Point changes in a minibinder against a SUF system NifU family Fe-S cluster assembly protein

Target, from the PVC group: MRSPSEDPYTDAVMRHFRNPRHRRPVPPGEALAEENNPLCGDRIRVTLRLADGVVRGLEYDICGCALSTASASMMSCILNGKTPAEVRRLTALFQRLVAGGEISGKERSELGEVVAFQQIRSYPVRRKCALLPWRALEKALATLDRPAGRGSSKEAGG

Starting binder, 88 residues: VKIDRYFARLNRRLRRLPDEERREVEELLEDMYRHLRRVEERLRLRPGGENGEEEEEMFEEFVTETFHEILFFIRRQAARRRRRRRRW

Here is the predicted structure of the unmutated complex.
Amino acid sequence: MRSPSEDPYTDAVMRHFRNPRHRRPVPPGEALAEENNPLCGDRIRVTLRLADGVVRGLEYDICGCALSTASASMMSCILNGKTPAEVRRLTALFQRLVAGGEISGKERSELGEVVAFQQIRSYPVRRKCALLPWRALEKALATLDRPAGRGSSKEAGG
Amino acid sequence: VKIDRYFARLNRRLRRLPDEERREVEELLEDMYRHLRRVEERLRLRPGGENGEEEEEMFEEFVTETFHEILFFIRRQAARRRRRRRRW
Repeated sequence: MRSPSEDPYTDAVMRHFRNPRHRRPVPPGEALAEENNPLCGDRIRVTLRLADGVVRGLEYDICGCALSTASASMMSCILNGKTPAEVRRLTALFQRLVAGGEISGKERSELGEVVAFQQIRSYPVRRKCALLPWRALEKALATLDRPAGRGSSKEAGG
Repeated sequence: VKIDRYFARLNRRLRRLPDEERREVEELLEDMYRHLRRVEERLRLRPGGENGEEEEEMFEEFVTETFHEILFFIRRQAARRRRRRRRW
């Protein structure tokens, strides 16, 4: 069920669609993760590094729609400088927001501009567009937690 | 075919907007048109019909939802124009 007077193209979403932050080409070999939306074929590649326990250099290469592009841009702004635990918590919060769940005033403050995606609750098909960048980031963080195939300078850490 | 019909209708409505509001909608329309066309091509080039009919039905629903979203956005831009005029 959708409100006839409501659409997801808020001012914040449109700003980020027109001028995406932290977007650049990310070749497959550089990407820590790639995600696809099977409904519309959106694709995103993400890269980042962990420095001092927080996300640094979060960048992405997206071939998608205005909503997935804006979501990736906002994600990159809010999640750079966060720990992996904070990323997981804010991702779960965002999932609740776009599903129409309750969000406290403190939680809205933590999401910042991302609350602009609240309108997507009326468009279930669009939830996957909005979530795509966040899922890619979670996958990239999971890749960094796994030591498989990674060259290490010391074995004593084992 | 369906994508072109929807976008022809949206473009006709878009022409009635003032230049500033029209530019905002034009950027969105161009992006969404290219995106939907790319997905449509991907579905037609995909080998095998394993989930092809299901994906095609989901894509048609997605196109229809996109049309309604943008139509509402155009209507909202027109309403912003009227409010700006009343401030004078």

All structures and effects here are computational predictions of the binding interface, not measurements.

The first mutant is E65Y, in the binder's third helix, where the glutamate forms a salt bridge with target R2. If tyrosine is introduced, the predicted verdict for binding is impairment. The mutant cannot be placed on the target with confidence, so its contacts are unknown. Lost charge or added bulk could be responsible. The starting design remains the parent sequence.

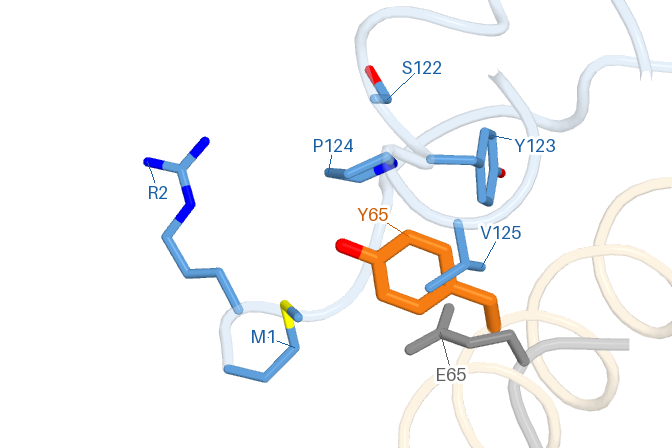
E65Y near target R2, Y123 and V125, with the old side chain gray, the new one orange and target residues blue. These views use one predicted model apiece and draw its polar contacts as dashes; some don't hold up in repeat predictions, and the text doesn't count them.

R76L changes an arginine further along that helix, which pairs with target D7 and hydrogen-bonds to the backbone of target Y9. Computed against the parent sequence, the outcome is negative for binding. No reliable bound arrangement emerges. Leucine can make neither polar interaction, which plausibly explains the loss, and R76 stays.

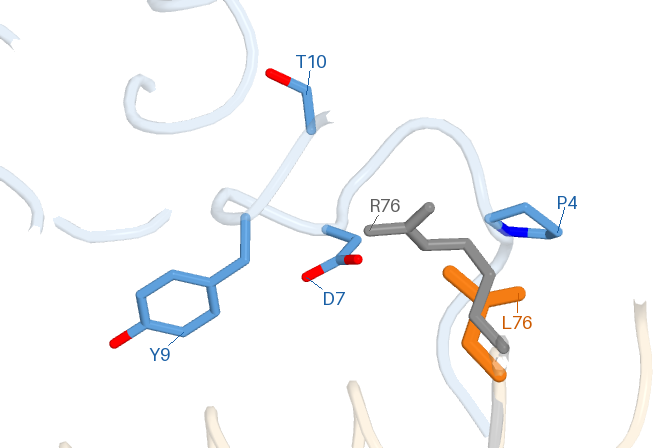
R76L with target P4, D7, Y9 and T10.

Next is E69M, also in the third helix. The glutamate lies against target P8, Y9, Y123 and R126, with a hydrogen bond to Y9 and a salt bridge to R126. I'd call E69M a winner for predicted binding, by a large margin. Methionine gives up the polar bonds but keeps those neighbours and reaches target L67, while binder M58 and E65 gain contact with target V125. This largely nonpolar pocket probably suits a flexible, oily chain better than a carboxylate. E69M joins the parent sequence.

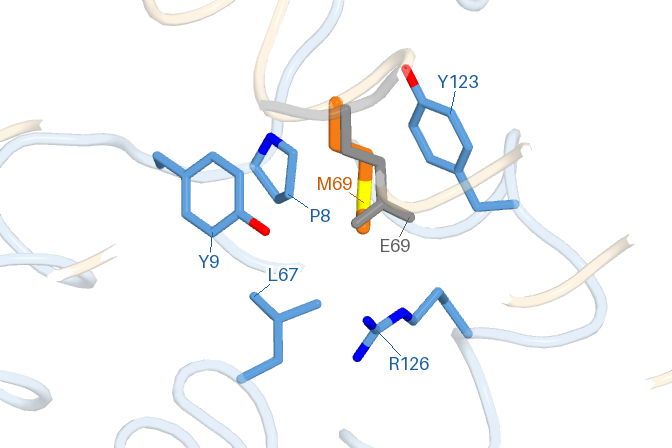
E69M with target P8, Y9, L67, Y123 and R126.

M69N replaces that methionine, which spans target P8, Y9, L67, Y123 and R126. In this mutant, predicted binding is greatly diminished. Asparagine no longer reaches L67 or R126, and binder E65 loses its hydrogen bonds to the backbone of target V125 and R126. Taken with the glutamate result, this suggests that the pocket rewards both length and nonpolar character. M69 stays.

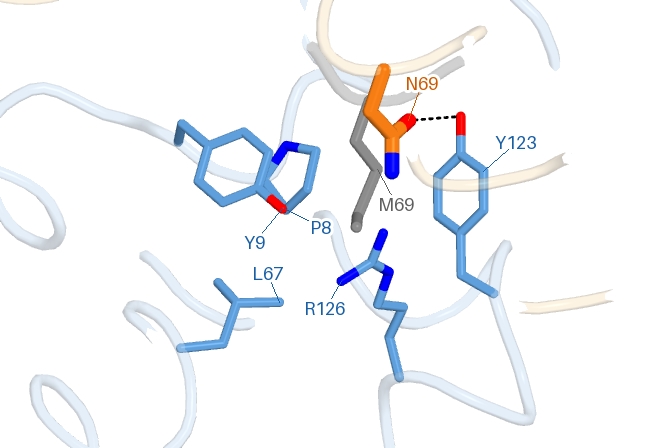
M69N with target P8, Y9, L67, Y123 and R126.

One helical turn on, F73V changes a ring resting on target D7, Y9 and M14. Under this variant, interaction with the target is predicted to be strongly disfavoured. Valine touches only Y9, and binder M69 loses target L67, among other shifts. The short branched side chain probably leaves space unfilled, and new contacts from the second helix do not appear to compensate. F73 is retained.

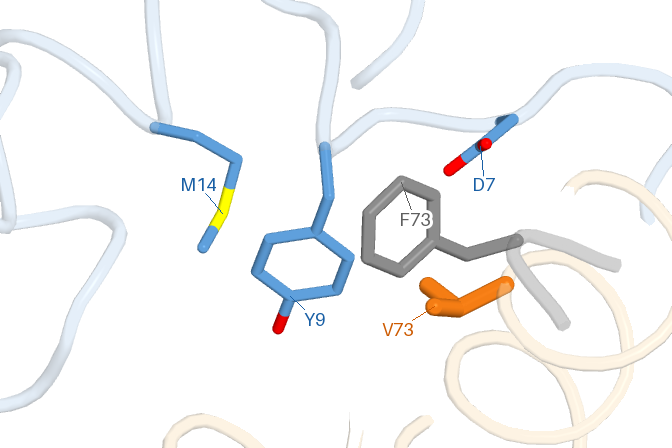
F73V with target D7, Y9 and M14.

F72A changes the adjacent phenylalanine, which sits against target P4. With alanine introduced, the expected verdict for binding is little change. Alanine only grazes target P4, E6 and D7. The ring seems to be peripheral, adding much less than its neighbour at 73. The parent sequence keeps F72.

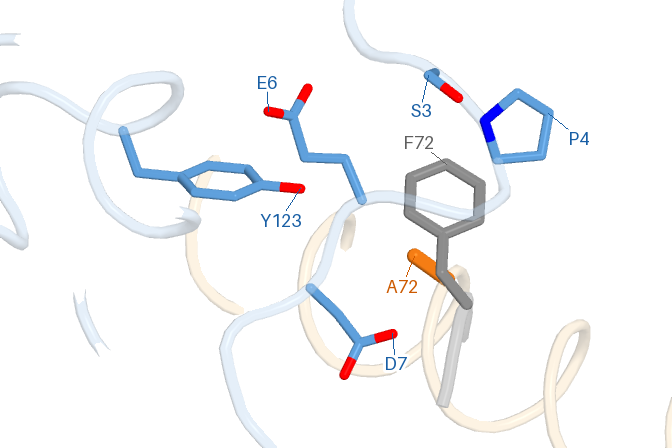
F72A with target P4, E6 and D7.

M32Y is in the binder's second helix, where the methionine now only brushes target Y9 and R126. Set against the parent sequence, the computed outcome is flat for binding. Tyrosine presses against both residues and hydrogen-bonds to them, while binder R42 loses target G41. The added bonds bring no clear benefit, and the contacts alone do not say why. The change is not carried forward.

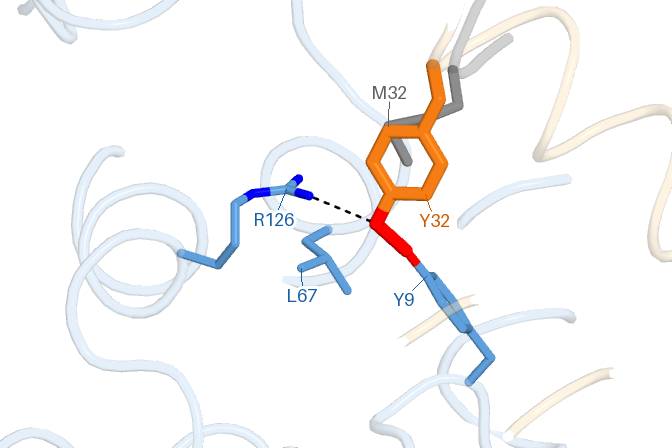
M32Y with target Y9, L67 and R126.

R46Y falls in a binder loop, where the arginine hydrogen-bonds to the backbone of target P38. I'd call it neutral for predicted binding. Tyrosine finds no lasting contact with the target, so the original bond seems dispensable, perhaps because water competes for it. R46 remains.

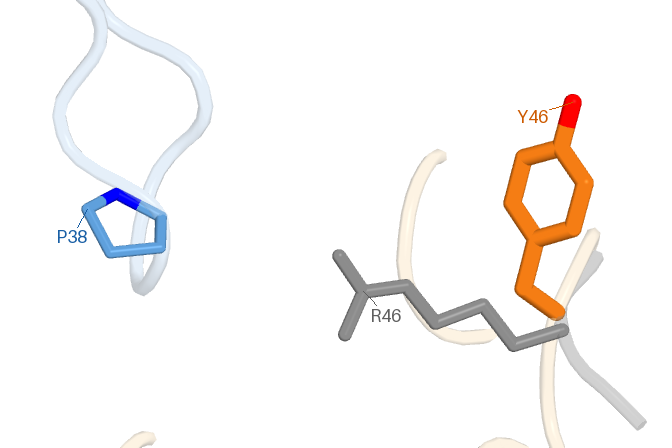
R46Y with target P38.

E65Y is now made in the parent sequence carrying M69. Here the glutamate lies along target Y123, V125 and R126 and hydrogen-bonds to the backbone of the last two. The mutant's predicted binding is sharply diminished. Again the complex has no trustworthy arrangement. A carboxylate is well suited to accepting bonds from backbone amides, and in both backgrounds tyrosine probably fails to replace the glutamate's polar interactions. E65 stays.

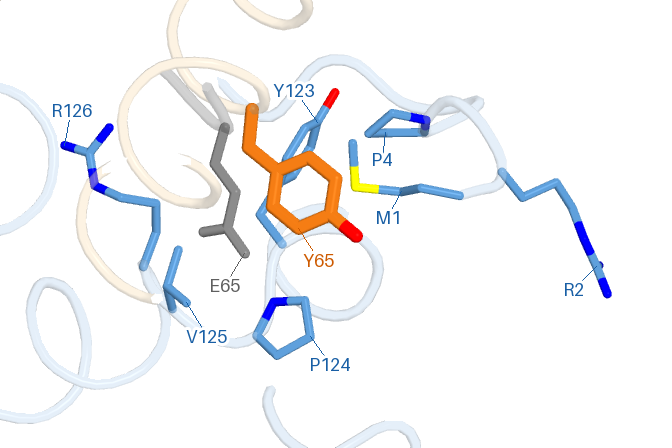
E65Y with target Y123, P124, V125 and R126.

F62M changes a third-helix ring that contacts target L39, V125, R126 and C129. Under this variant, interaction with the target is predicted to be favoured. Methionine keeps all but C129. Elsewhere, binder H35 gains a hydrogen bond to target R126, binder R38 gains one to the backbone of target G64, and binder L28 meets target M14, although binder M58 loses target V125. A slimmer, still nonpolar side chain may let the second helix settle more closely. F62M enters the parent sequence.

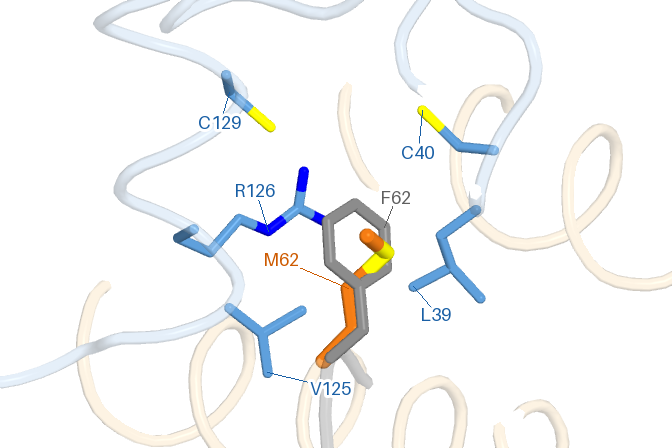
F62M with target L39, C40, V125, R126 and C129.

D31H is in the second helix, where the aspartate touches target F17 and A66 and hydrogen-bonds to the A66 backbone. If histidine is introduced, the predicted verdict for binding is essentially no change. It keeps both neighbours, adds target C65 and bonds to the target G64 backbone instead. Binder M32 gains contacts, but binder H35 and R38 lose their newly acquired hydrogen bonds. Gains and losses may cancel, and D31 is kept.

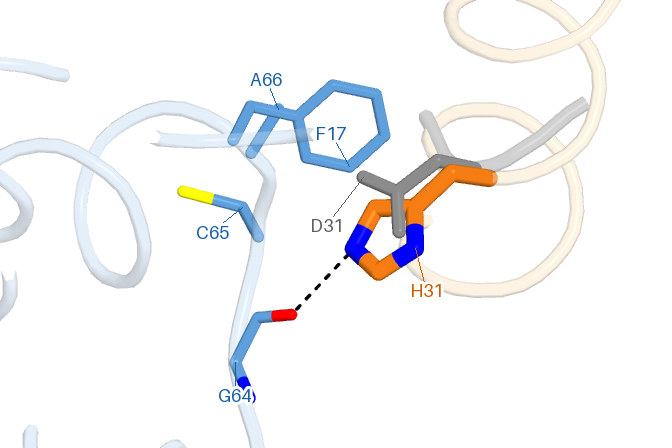
D31H with target F17, G64, C65 and A66.

L43V shortens a second-helix leucine that leans on target L39. The computed outcome relative to the parent sequence is level for binding. Valine scarcely reaches L39, which suggests that this contact matters little. The parent sequence keeps L43.

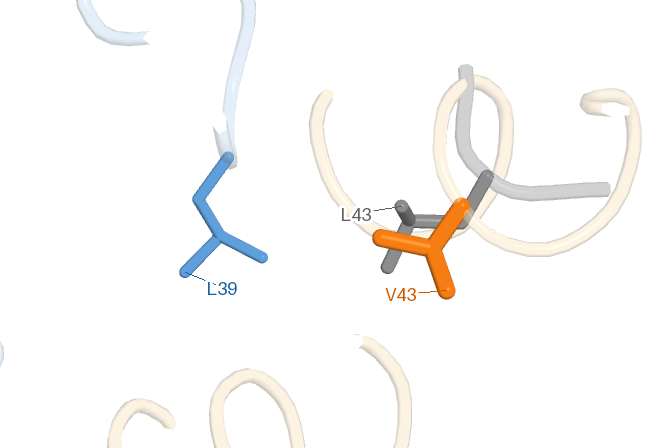
L43V with target L39.

V39T changes the binder valine that sits against target C40. I'd call this mutant a draw for predicted binding. Threonine has nearly the same shape and keeps the contact, which probably explains why its hydroxyl is tolerated. Binder E27 loses target R18 without evident cost. V39 stays.

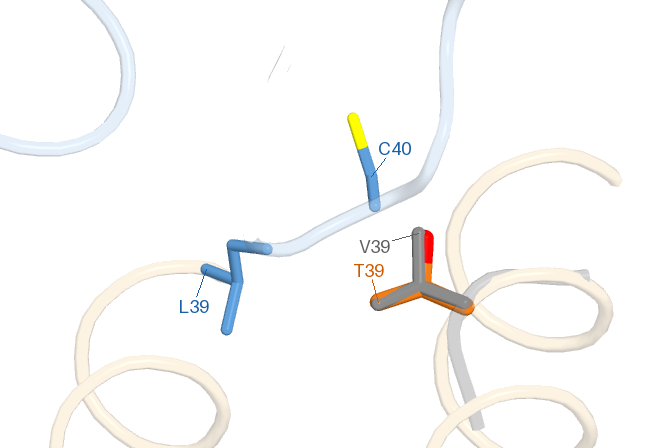
V39T with target L39 and C40.

M62D replaces the methionine lying among target L39, V125 and R126. In this mutant, modelled binding is greatly diminished. Aspartate forms a salt bridge with R126 and still touches V125, but it loses L39. Binder H35 also parts from target D42, and binder L28 from target M14. Both phenylalanine and methionine reach L39, so a short, charged group probably sacrifices nonpolar packing that the salt bridge cannot repay. M62 is retained.

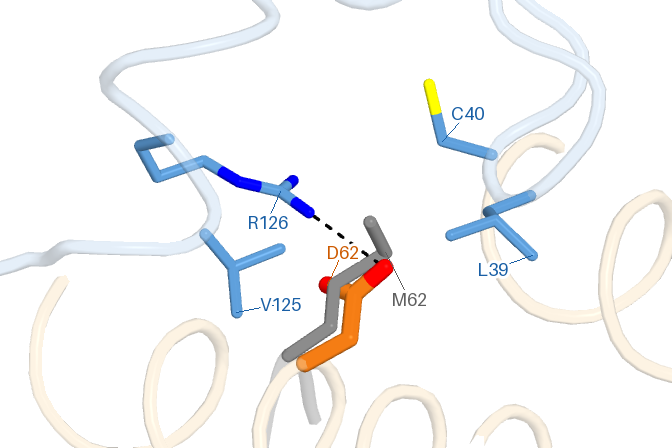
M62D with target L39, C40, V125 and R126.

E61Q removes the charge from a third-helix glutamate that contacts target V125. Under this variant, interaction with the target is expected to be about the same. Glutamine keeps that contact, with some reshuffling elsewhere. The touch on V125 probably depends on side-chain shape more than charge. The change is not adopted.

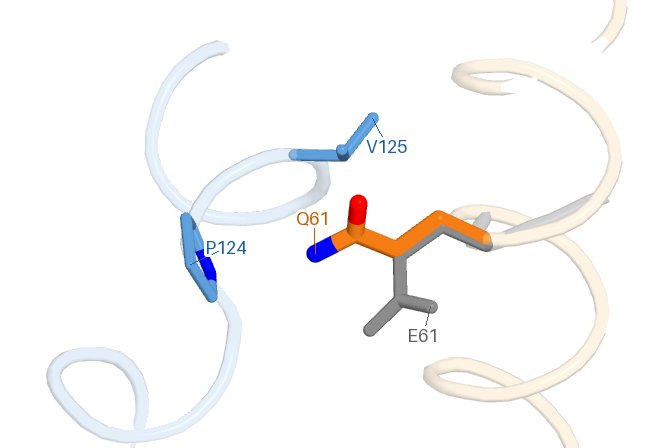
E61Q with target P124 and V125.

The best design overall is F62M/E69M. Its predicted binding is far better than that of the starting design, and its interface is modelled with confidence.

Final sequence: VKIDRYFARLNRRLRRLPDEERREVEELLEDMYRHLRRVEERLRLRPGGENGEEEEEMFEEMVTETFHMILFFIRRQAARRRRRRRRW

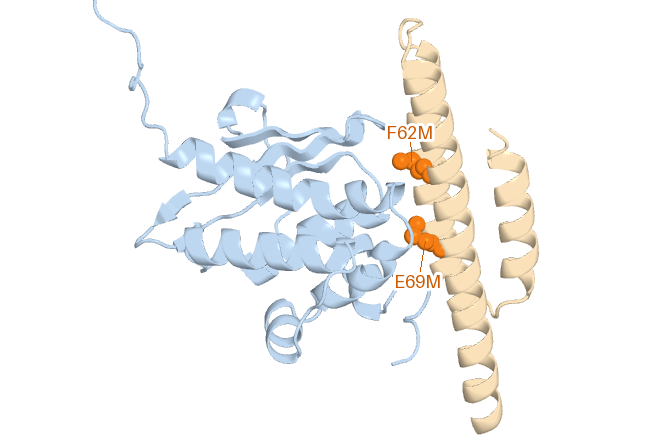
The final complex, with the target pale blue, the binder pale orange and the changed side chains, M62 and M69, as orange spheres.

For this target, the predictions favor a row of sizeable nonpolar side chains along the binder's third helix. Position 69 does best with methionine, reaching target L67 among P8, Y9, Y123 and R126. Position 62 prefers methionine to phenylalanine against target L39, V125 and R126, and position 73 prefers phenylalanine to valine over target D7, Y9 and M14. Alongside these, the predictions favor keeping binder E65 on the backbone of target V125 and R126, and binder R76 paired with target D7.

The second helix covers the target's C40 and G64 to A66 region, notably through binder D31 and H35, though H35 itself is untested. Binder positions 31, 32, 39, 43, 46, 61 and 72 each tolerate the single change tried, without clear gain. The things to avoid are a small residue at 73, tyrosine at 65, leucine at 76, and polar or acidic residues at 62 and 69. At those last two positions, nonpolar packing is predicted to serve binding better than a salt bridge to target R126.